Mutating a nanobody against a DUF6876 domain-containing protein

The target is a DUF6876 domain-containing protein: MTLSKSDLSQFYGTTAYHPWSILFRNMFLTDGAKHVAEEGNAYWLMDAIASHQPDCLKHQMLREIQFWKLERKGNGAVLTCKKDSGHKPTVRQEIEFTDFPLDEIALYVAPIDDRRYVIMLPTEN

The starting nanobody, numbered sequentially rather than by an antibody scheme, is: QVQLQESGGGLVQAGGSLRLSCAASGTYAMIRENGWYRQAPGKERELVAGIFYMHSRRYADSVKSRFTISRDNAKNTVYLQMNSLKPEDTAVYYCAASDGMHLQLIYWGQGTQVTVSS

The predicted pose of the binder on its target:
């Protein structure tokens, strides 16, 4: 586990959309999101984001872009999804325990096409 | 590596029940996801049920409320309880698992036949 904040600044775009899940086959990761999942032991975070998509996609603004954030709190974390930086979270999930290595991380979700979505770092948008 | 072995398939009359088991053996990596897929003749393999982080579960619409996925961590075994079986549930059922710490490894079982007679 070698995830650092400076590593994230290397990602401006992606070379591919990477599948990762046997359960969420319409979801993909950019190069940067894949780096977070691998180096942060955080494929569970990608699963969590994917699991909320049926609820998220009921909202028109969230079909265009989603603003996700994981923030460490004590031994756990809080995961939120917002429609816009100034709005209340549409999704809020408390996570009882995690060893995620950073105090916080932001991720975006955006459509690839009318059926598929990608999780990415903000710098890759 | 992880080896997966399905059991519990067979022939059952419509309305009946079966319980499939998927035993995992071999090198125990942290298993992130478990799932059951099925494939009927001439059709693509489809997700039936899955377990992922924090014991969350998901089901295909066609089996919701009739099938239940569960996991016994002490036995490294995943189960699919199938109730109110219908002829359209006839398929080969495959167990799957993913190991997602640093490497995204996916493991498949050999499959077990379920046949539901009318």
């Amino acid at each position: 586990m070698t995830l650092s904040k400076s590593d994230l600044s290397q990602f401006y775009g992606t070379t591919a959309y990477h599948p990762w899940s046997i359960l969420f086959r319409n979801m993909f990761l950019t190069d940067g999101a894949k780096h977070v999942a691998e180096e942060g032991n955080a494929y569970w975070l990608m699963d969590a984001i994917a699991s909320h998509q049926p609820d998220c996609l009921k909202h028109q603004m969230l079909r265009e872009i989603q603003f996700w954030k994981l923030e460490r709190k004590g031994n756990g974390a809080v995961l939120t999804c917002k429609k816009d930086s100034g709005h209340k979270p549409t999704v809020r999930q408390e996570i009882e325990f995690t060893d995620f290595p950073l105090d916080e991380i932001a991720l975006y979700v955006a459509p690839i096409d009318d059926r598929r979505y990608v999780i990415m770092l903000p710098t890759e948008n | 590596q992880v080896q997966l072995q399905e059991s519990g398939g067979g022939l059952v009359q419509a309305g009946g029940s079966l319980r499939l088991s998927c035993a995992a053996s071999g090198t125990y990596a942290m298993i992130r996801e478990n799932g059951w897929y099925r494939q009927a003749p001439g059709k693509e393999r489809e997700l039936v049920a899955g377990i992922f982080y924090m014991h969350s579960r998901r089901y295909a619409d066609s089996v919701k409320s009739r099938f239940t996925i569960s996991r016994d961590n002490a036995k490294n075994t995943v189960y699919l309880q199938m109730n109110s079986l219908k002829p359209e549930d006839t398929a080969v059922y495959y167990c799957a698992a993913s190991d997602g710490m640093h490497l995204q490894l996916i493991y498949w079982g050999q499959g077990t036949q379920v046949t539901v007679s009318s």

Every structure and binding effect described here is a computed prediction, not a measurement.

The thing to know about L103->P, in the binder's CDR3 loop, is that it leaves predicted binding about the same. Leucine has no consistent partner, whereas proline rests against target Y43, a contact that apparently brings no net benefit. The starting design remains the current lead.

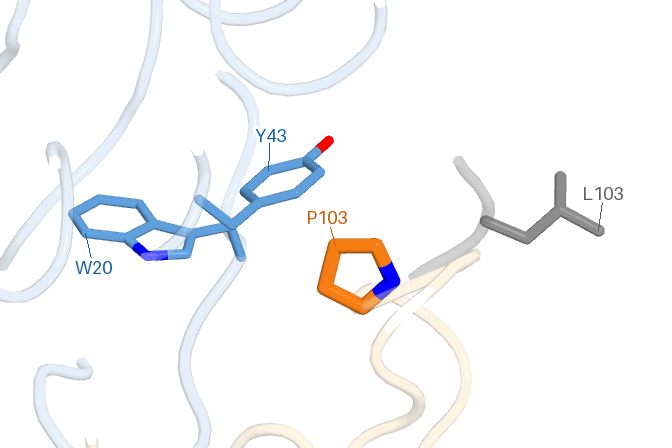
L103->P near target W20 and Y43, with the old binder overlaid on the new pose, the old side chain gray, the new one orange and target residues blue. The close-ups each come from a single predicted structure, whose polar contacts are dashed; some don't hold up in repeat predictions, and the text doesn't count them.

Against the current lead, R58->H in CDR2 is predicted to make a far poorer binder. Arginine lies against target F24 and hydrogen-bonds to the backbone of target L23; with histidine, the binder cannot be placed reliably. The short, polar ring may be a poor substitute for arginine's flexible hydrocarbon stem beside F24. Arginine stays.

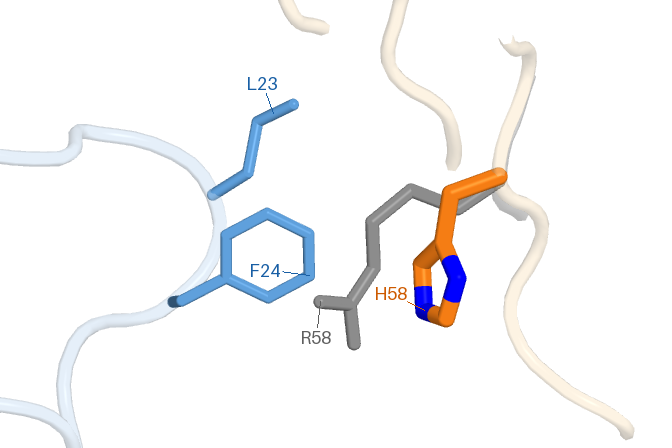
R58->H near target L23 and F24.

If we introduce E33->R in CDR1, we can expect much looser binding. Glutamate fits against target S21, I22 and L23, hydrogen-bonding to S21 and the I22 backbone. Its charge is close to the like charge of target D47, yet reversing it leaves no dependable binding mode. The hydrogen bonds probably outweigh that repulsion, and the variant is dropped.

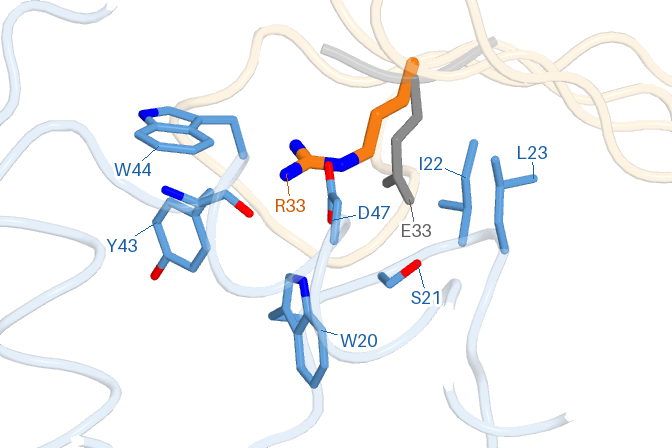
E33->R overlaid on the earlier pose, near target S21, I22, L23 and D47.

It seems that G100->K, placed in CDR3, is favorable to predicted binding. Neither glycine nor lysine touches the target consistently, so direct contacts do not explain the gain. Replacing a flexible glycine might restrict the loop to a more suitable shape. This variant becomes the current lead.

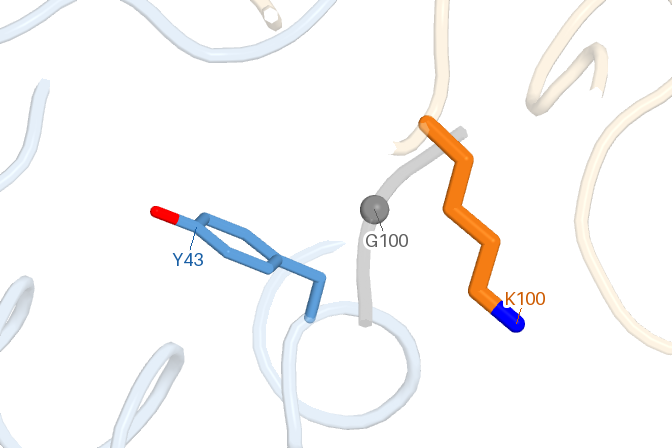
G100->K with target Y43.

The thing to know about pairing G35->I in CDR1 with Y53->T in CDR2 is that it greatly weakens the modelled interaction. In the current lead, G35 only grazes target L23, while Y53 leans on target W44 and D47. The variant has no reliable placement and is discarded. Crowding at 35, loss of the ring at 53, or both could be responsible.

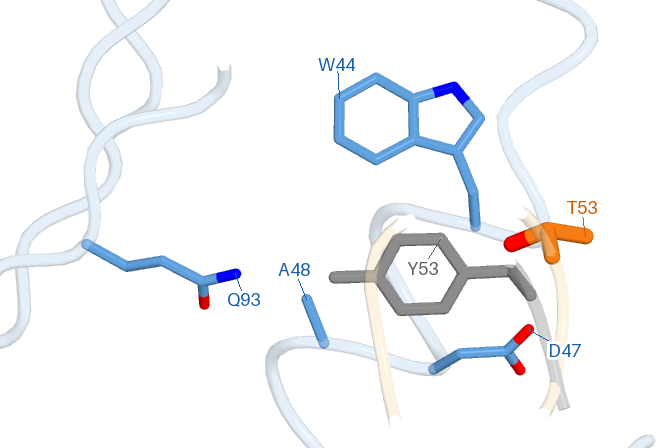
Y53->T, one of the paired mutations, near target W44, D47 and A48.

Compared with the current lead, E33->G is predicted to give a much poorer binder. Glycine removes the side chain that engages target S21 through L23, and no convincing complex emerges. Removing the charge near target D47 thus fares as poorly as reversing it, which again suggests that glutamate's hydrogen bonds and fit matter more. E33 is kept.

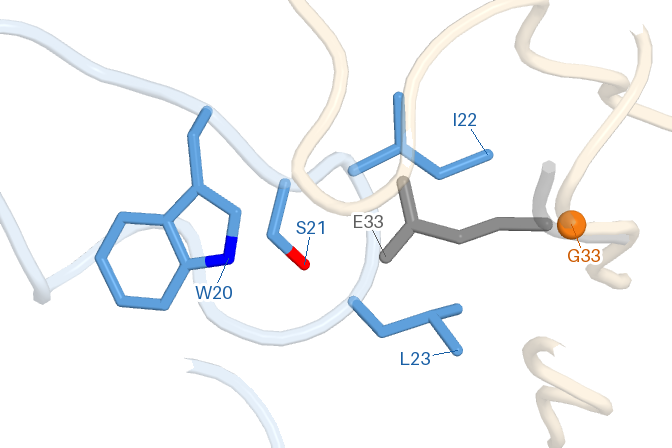
E33->G overlaid on the earlier pose, beside target W20 through L23.

If we introduce E33->T and L103->W together, the prediction is far looser binding. In the current lead, L103 now touches target Y43, and E33 keeps its hydrogen bonds; the variant's position is too uncertain to assign contacts. Threonine may be too short to replace glutamate, but the bulky tryptophan could also contribute. Neither is retained.

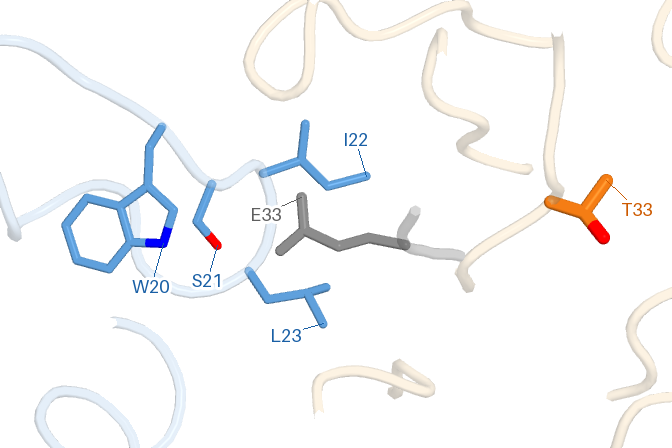
E33->T, one of the paired mutations, overlaid on the earlier pose beside target W20 through L23.

It seems that M54->T, in CDR2, is highly unfavorable to computed binding. Methionine has no persistent target contact here, yet with threonine the binder finds no clear orientation. The contacts offer no explanation, and the current lead stands.

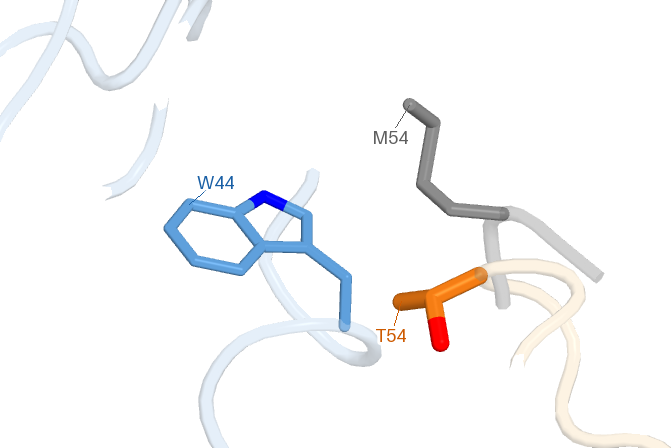
M54->T overlaid on the earlier pose, near target W44.

The point to note about Y53->V is that it weakens the predicted interaction. Valine still touches target W44 but no longer reaches D47. Elsewhere, binder R32 loses its hydrogen bond to the backbone of target W20, while binder L103 and Q104 gain contacts with target W20 and P19, respectively. The smaller, branched side chain appears to shift the interface at a net cost, so tyrosine stays.

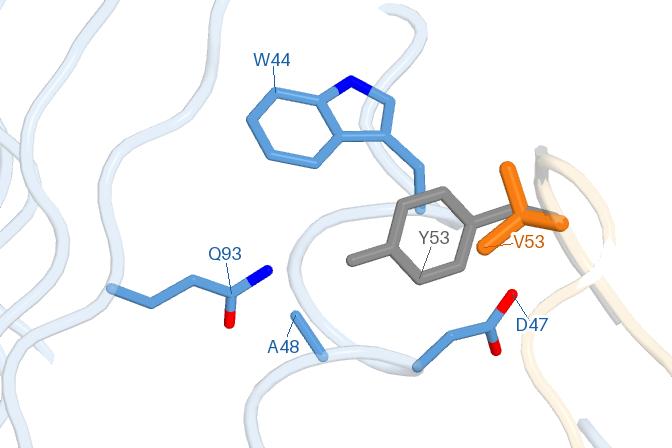
Y53->V near target W44, D47 and A48.

Against the current lead, R58->I is predicted to make a better binder. Isoleucine gives up the hydrogen bond to the backbone of target L23 but stays against target F24. Together with the histidine result, this suggests that an aliphatic surface against that aromatic ring matters more than a polar group. Binder L103 also gains contact with target W20. This variant becomes the current lead.

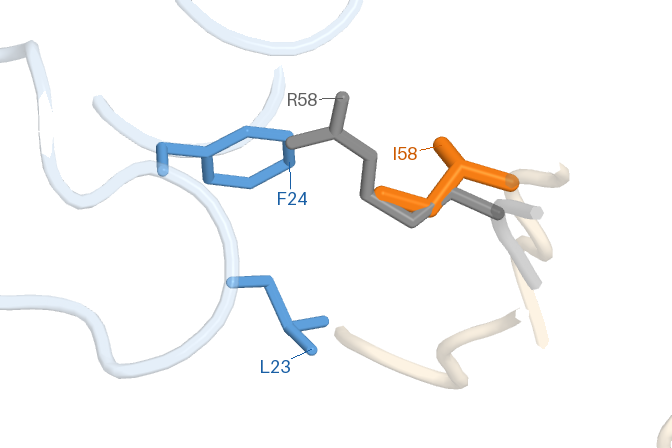
R58->I near target L23 and F24.

If we introduce F52->A in CDR2 and D99->T in CDR3, we can expect tighter binding. Phenylalanine spans target L23, F24, D47 and S51, whereas alanine touches only D47. Binder M54 takes over from Y53 against target W44, and binder S56 meets target D47, so removing the ring may let CDR2 settle differently. Position 99 has no lasting contact before or after, but it loses a charge, and neither mutation can be credited alone. Both enter the current lead.

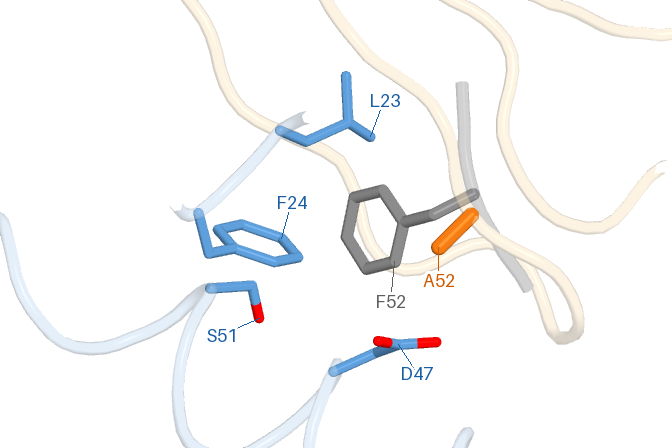
F52->A, one of the paired mutations, near target L23, F24, D47 and S51.

It seems that L103->P, when placed in this current lead, is strongly unfavorable to predicted binding. Leucine now lies against target W20 and Y43, whereas proline only brushes target W20 and I22. The same mutation is neutral in the starting design, probably because leucine has no such aromatic contacts to lose there. A mutation's effect depends on its background, and here leucine stays.

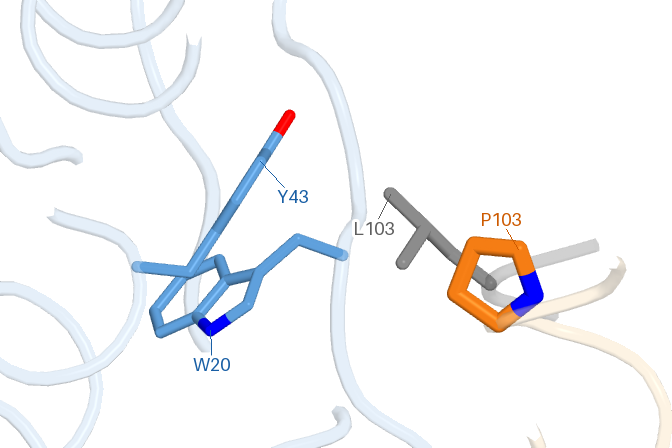
L103->P near target W20 and Y43.

The thing to know about Y53->F is that it leaves the modelled interaction essentially alone. Tyrosine by now only skims target W44 and D47, and phenylalanine makes no regular contact, so the hydroxyl appears dispensable. The current lead keeps Y53.

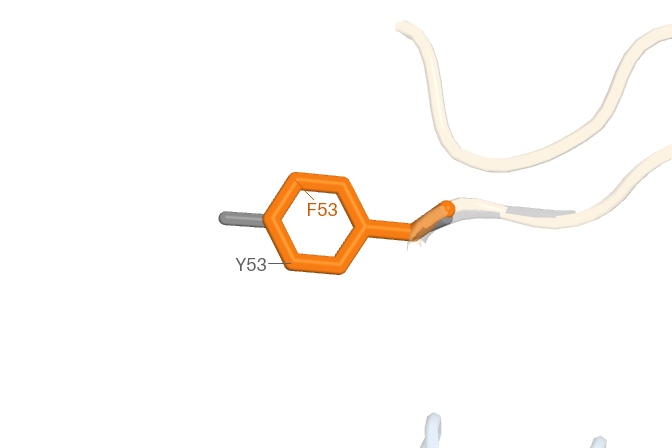
Y53->F, with no target residue close enough to be drawn.

Relative to the current lead, G35->M is predicted to give a poorer binder. Methionine reaches target I22 and L23, where glycine hardly touches L23. Binder E33 gains a hydrogen bond to the L23 backbone, and binder Y53 regains target W44. However, binder Y37 loses its hydrogen bond to the I22 backbone, binder S56 leaves target D47, and binder I58 slides from target F24 to L23. The added bulk seems to displace better contacts than it creates, so glycine stays.

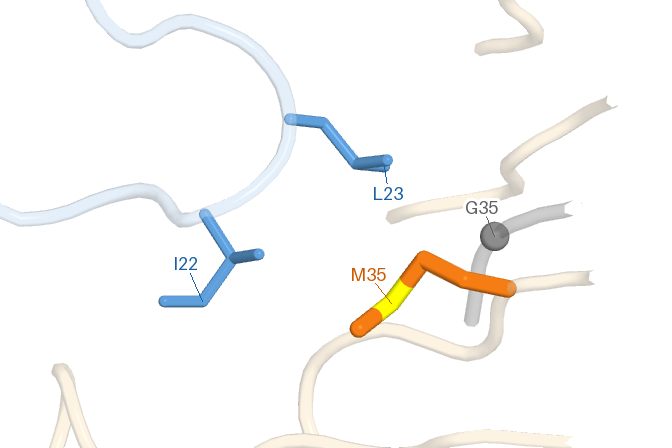
G35->M near target I22 and L23.

If we introduce M54->I, predicted binding holds about steady. Both side chains rest on target W44, suggesting that either hydrophobic shape can cover the indole ring. The current lead keeps methionine.

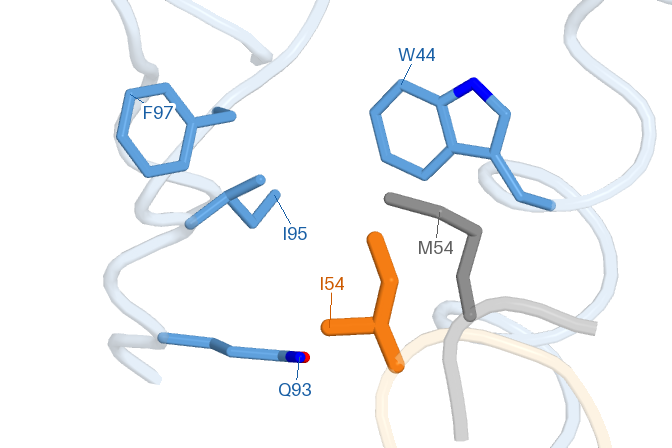
M54->I near target W44, Q93, I95 and F97.

It seems that S56->R, in CDR2, is very unfavorable to computed binding. Serine sits against target D47; arginine instead hydrogen-bonds to target S51 and forms no salt bridge with the aspartate. The long side chain may simply not fit where serine does, despite the opposite charge nearby. The mutation is dropped.

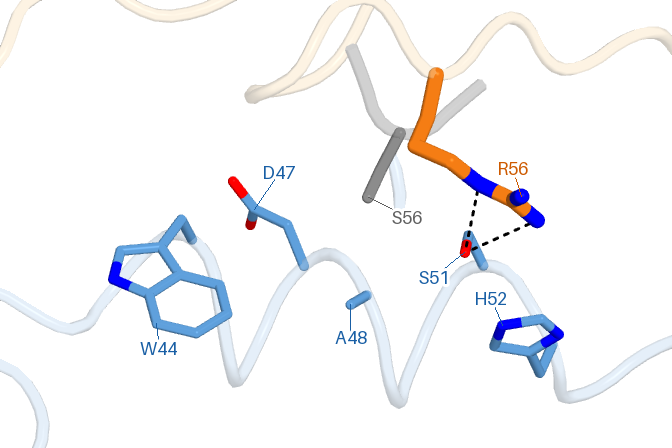
S56->R near target W44, D47 and S51.

The point to note about combining N34->V in CDR1 with I106->E in CDR3 is that it weakens the predicted interaction. Position 34 grazes target L23 either way. Glutamate keeps isoleucine's contact with target I22 and adds a salt bridge to target R25, which also gains a hydrogen bond with binder Y37. A charge beside hydrophobic I22 may cost more than these bonds return, or valine may disturb CDR1; the effects cannot be separated. Neither mutation is kept.

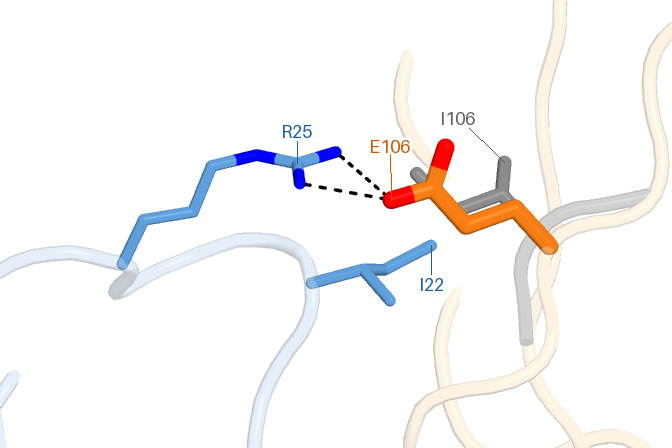
I106->E, one of the paired mutations, near target I22 and R25.

The best design carries F52->A, R58->I, D99->T and G100->K. Its interface is modelled with confidence, and it is predicted to bind far better than the start. Its sequence is: QVQLQESGGGLVQAGGSLRLSCAASGTYAMIRENGWYRQAPGKERELVAGIAYMHSRIYADSVKSRFTISRDNAKNTVYLQMNSLKPEDTAVYYCAASTKMHLQLIYWGQGTQVTVSS

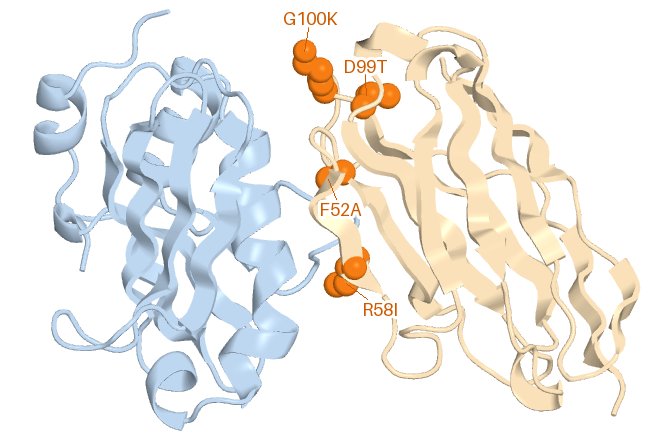
The final complex, with the target pale blue, the binder pale orange and the side chains that differ from the start as orange spheres.

Against this target, the predictions favor a binder that hydrogen-bonds to the loop from P19 to F24 while covering its hydrophobic side chains. Binder E33 and framework Y37 supply the hydrogen bonds. Aliphatic binder residues supply much of the cover: I58 on target F24, L47 on L23, I106 on I22, and L103 on W20 and nearby Y43. Along the target's helical surface, the favored binder sets a hydrophobic residue at 54 against W44 and small residues at 52 and 56 against D47, with salt bridges from binder R32 to target D47 and binder K64 to target D55. Lysine is preferred to glycine at binder position 100, for reasons the contacts do not reveal.

The predictions disfavor replacing binder E33, adding bulk at 35 or 56, placing threonine at 54 or histidine at 58, and putting proline at 103 once leucine engages the aromatic rings. An extra hydrogen bond or salt bridge does not by itself ensure better predicted binding.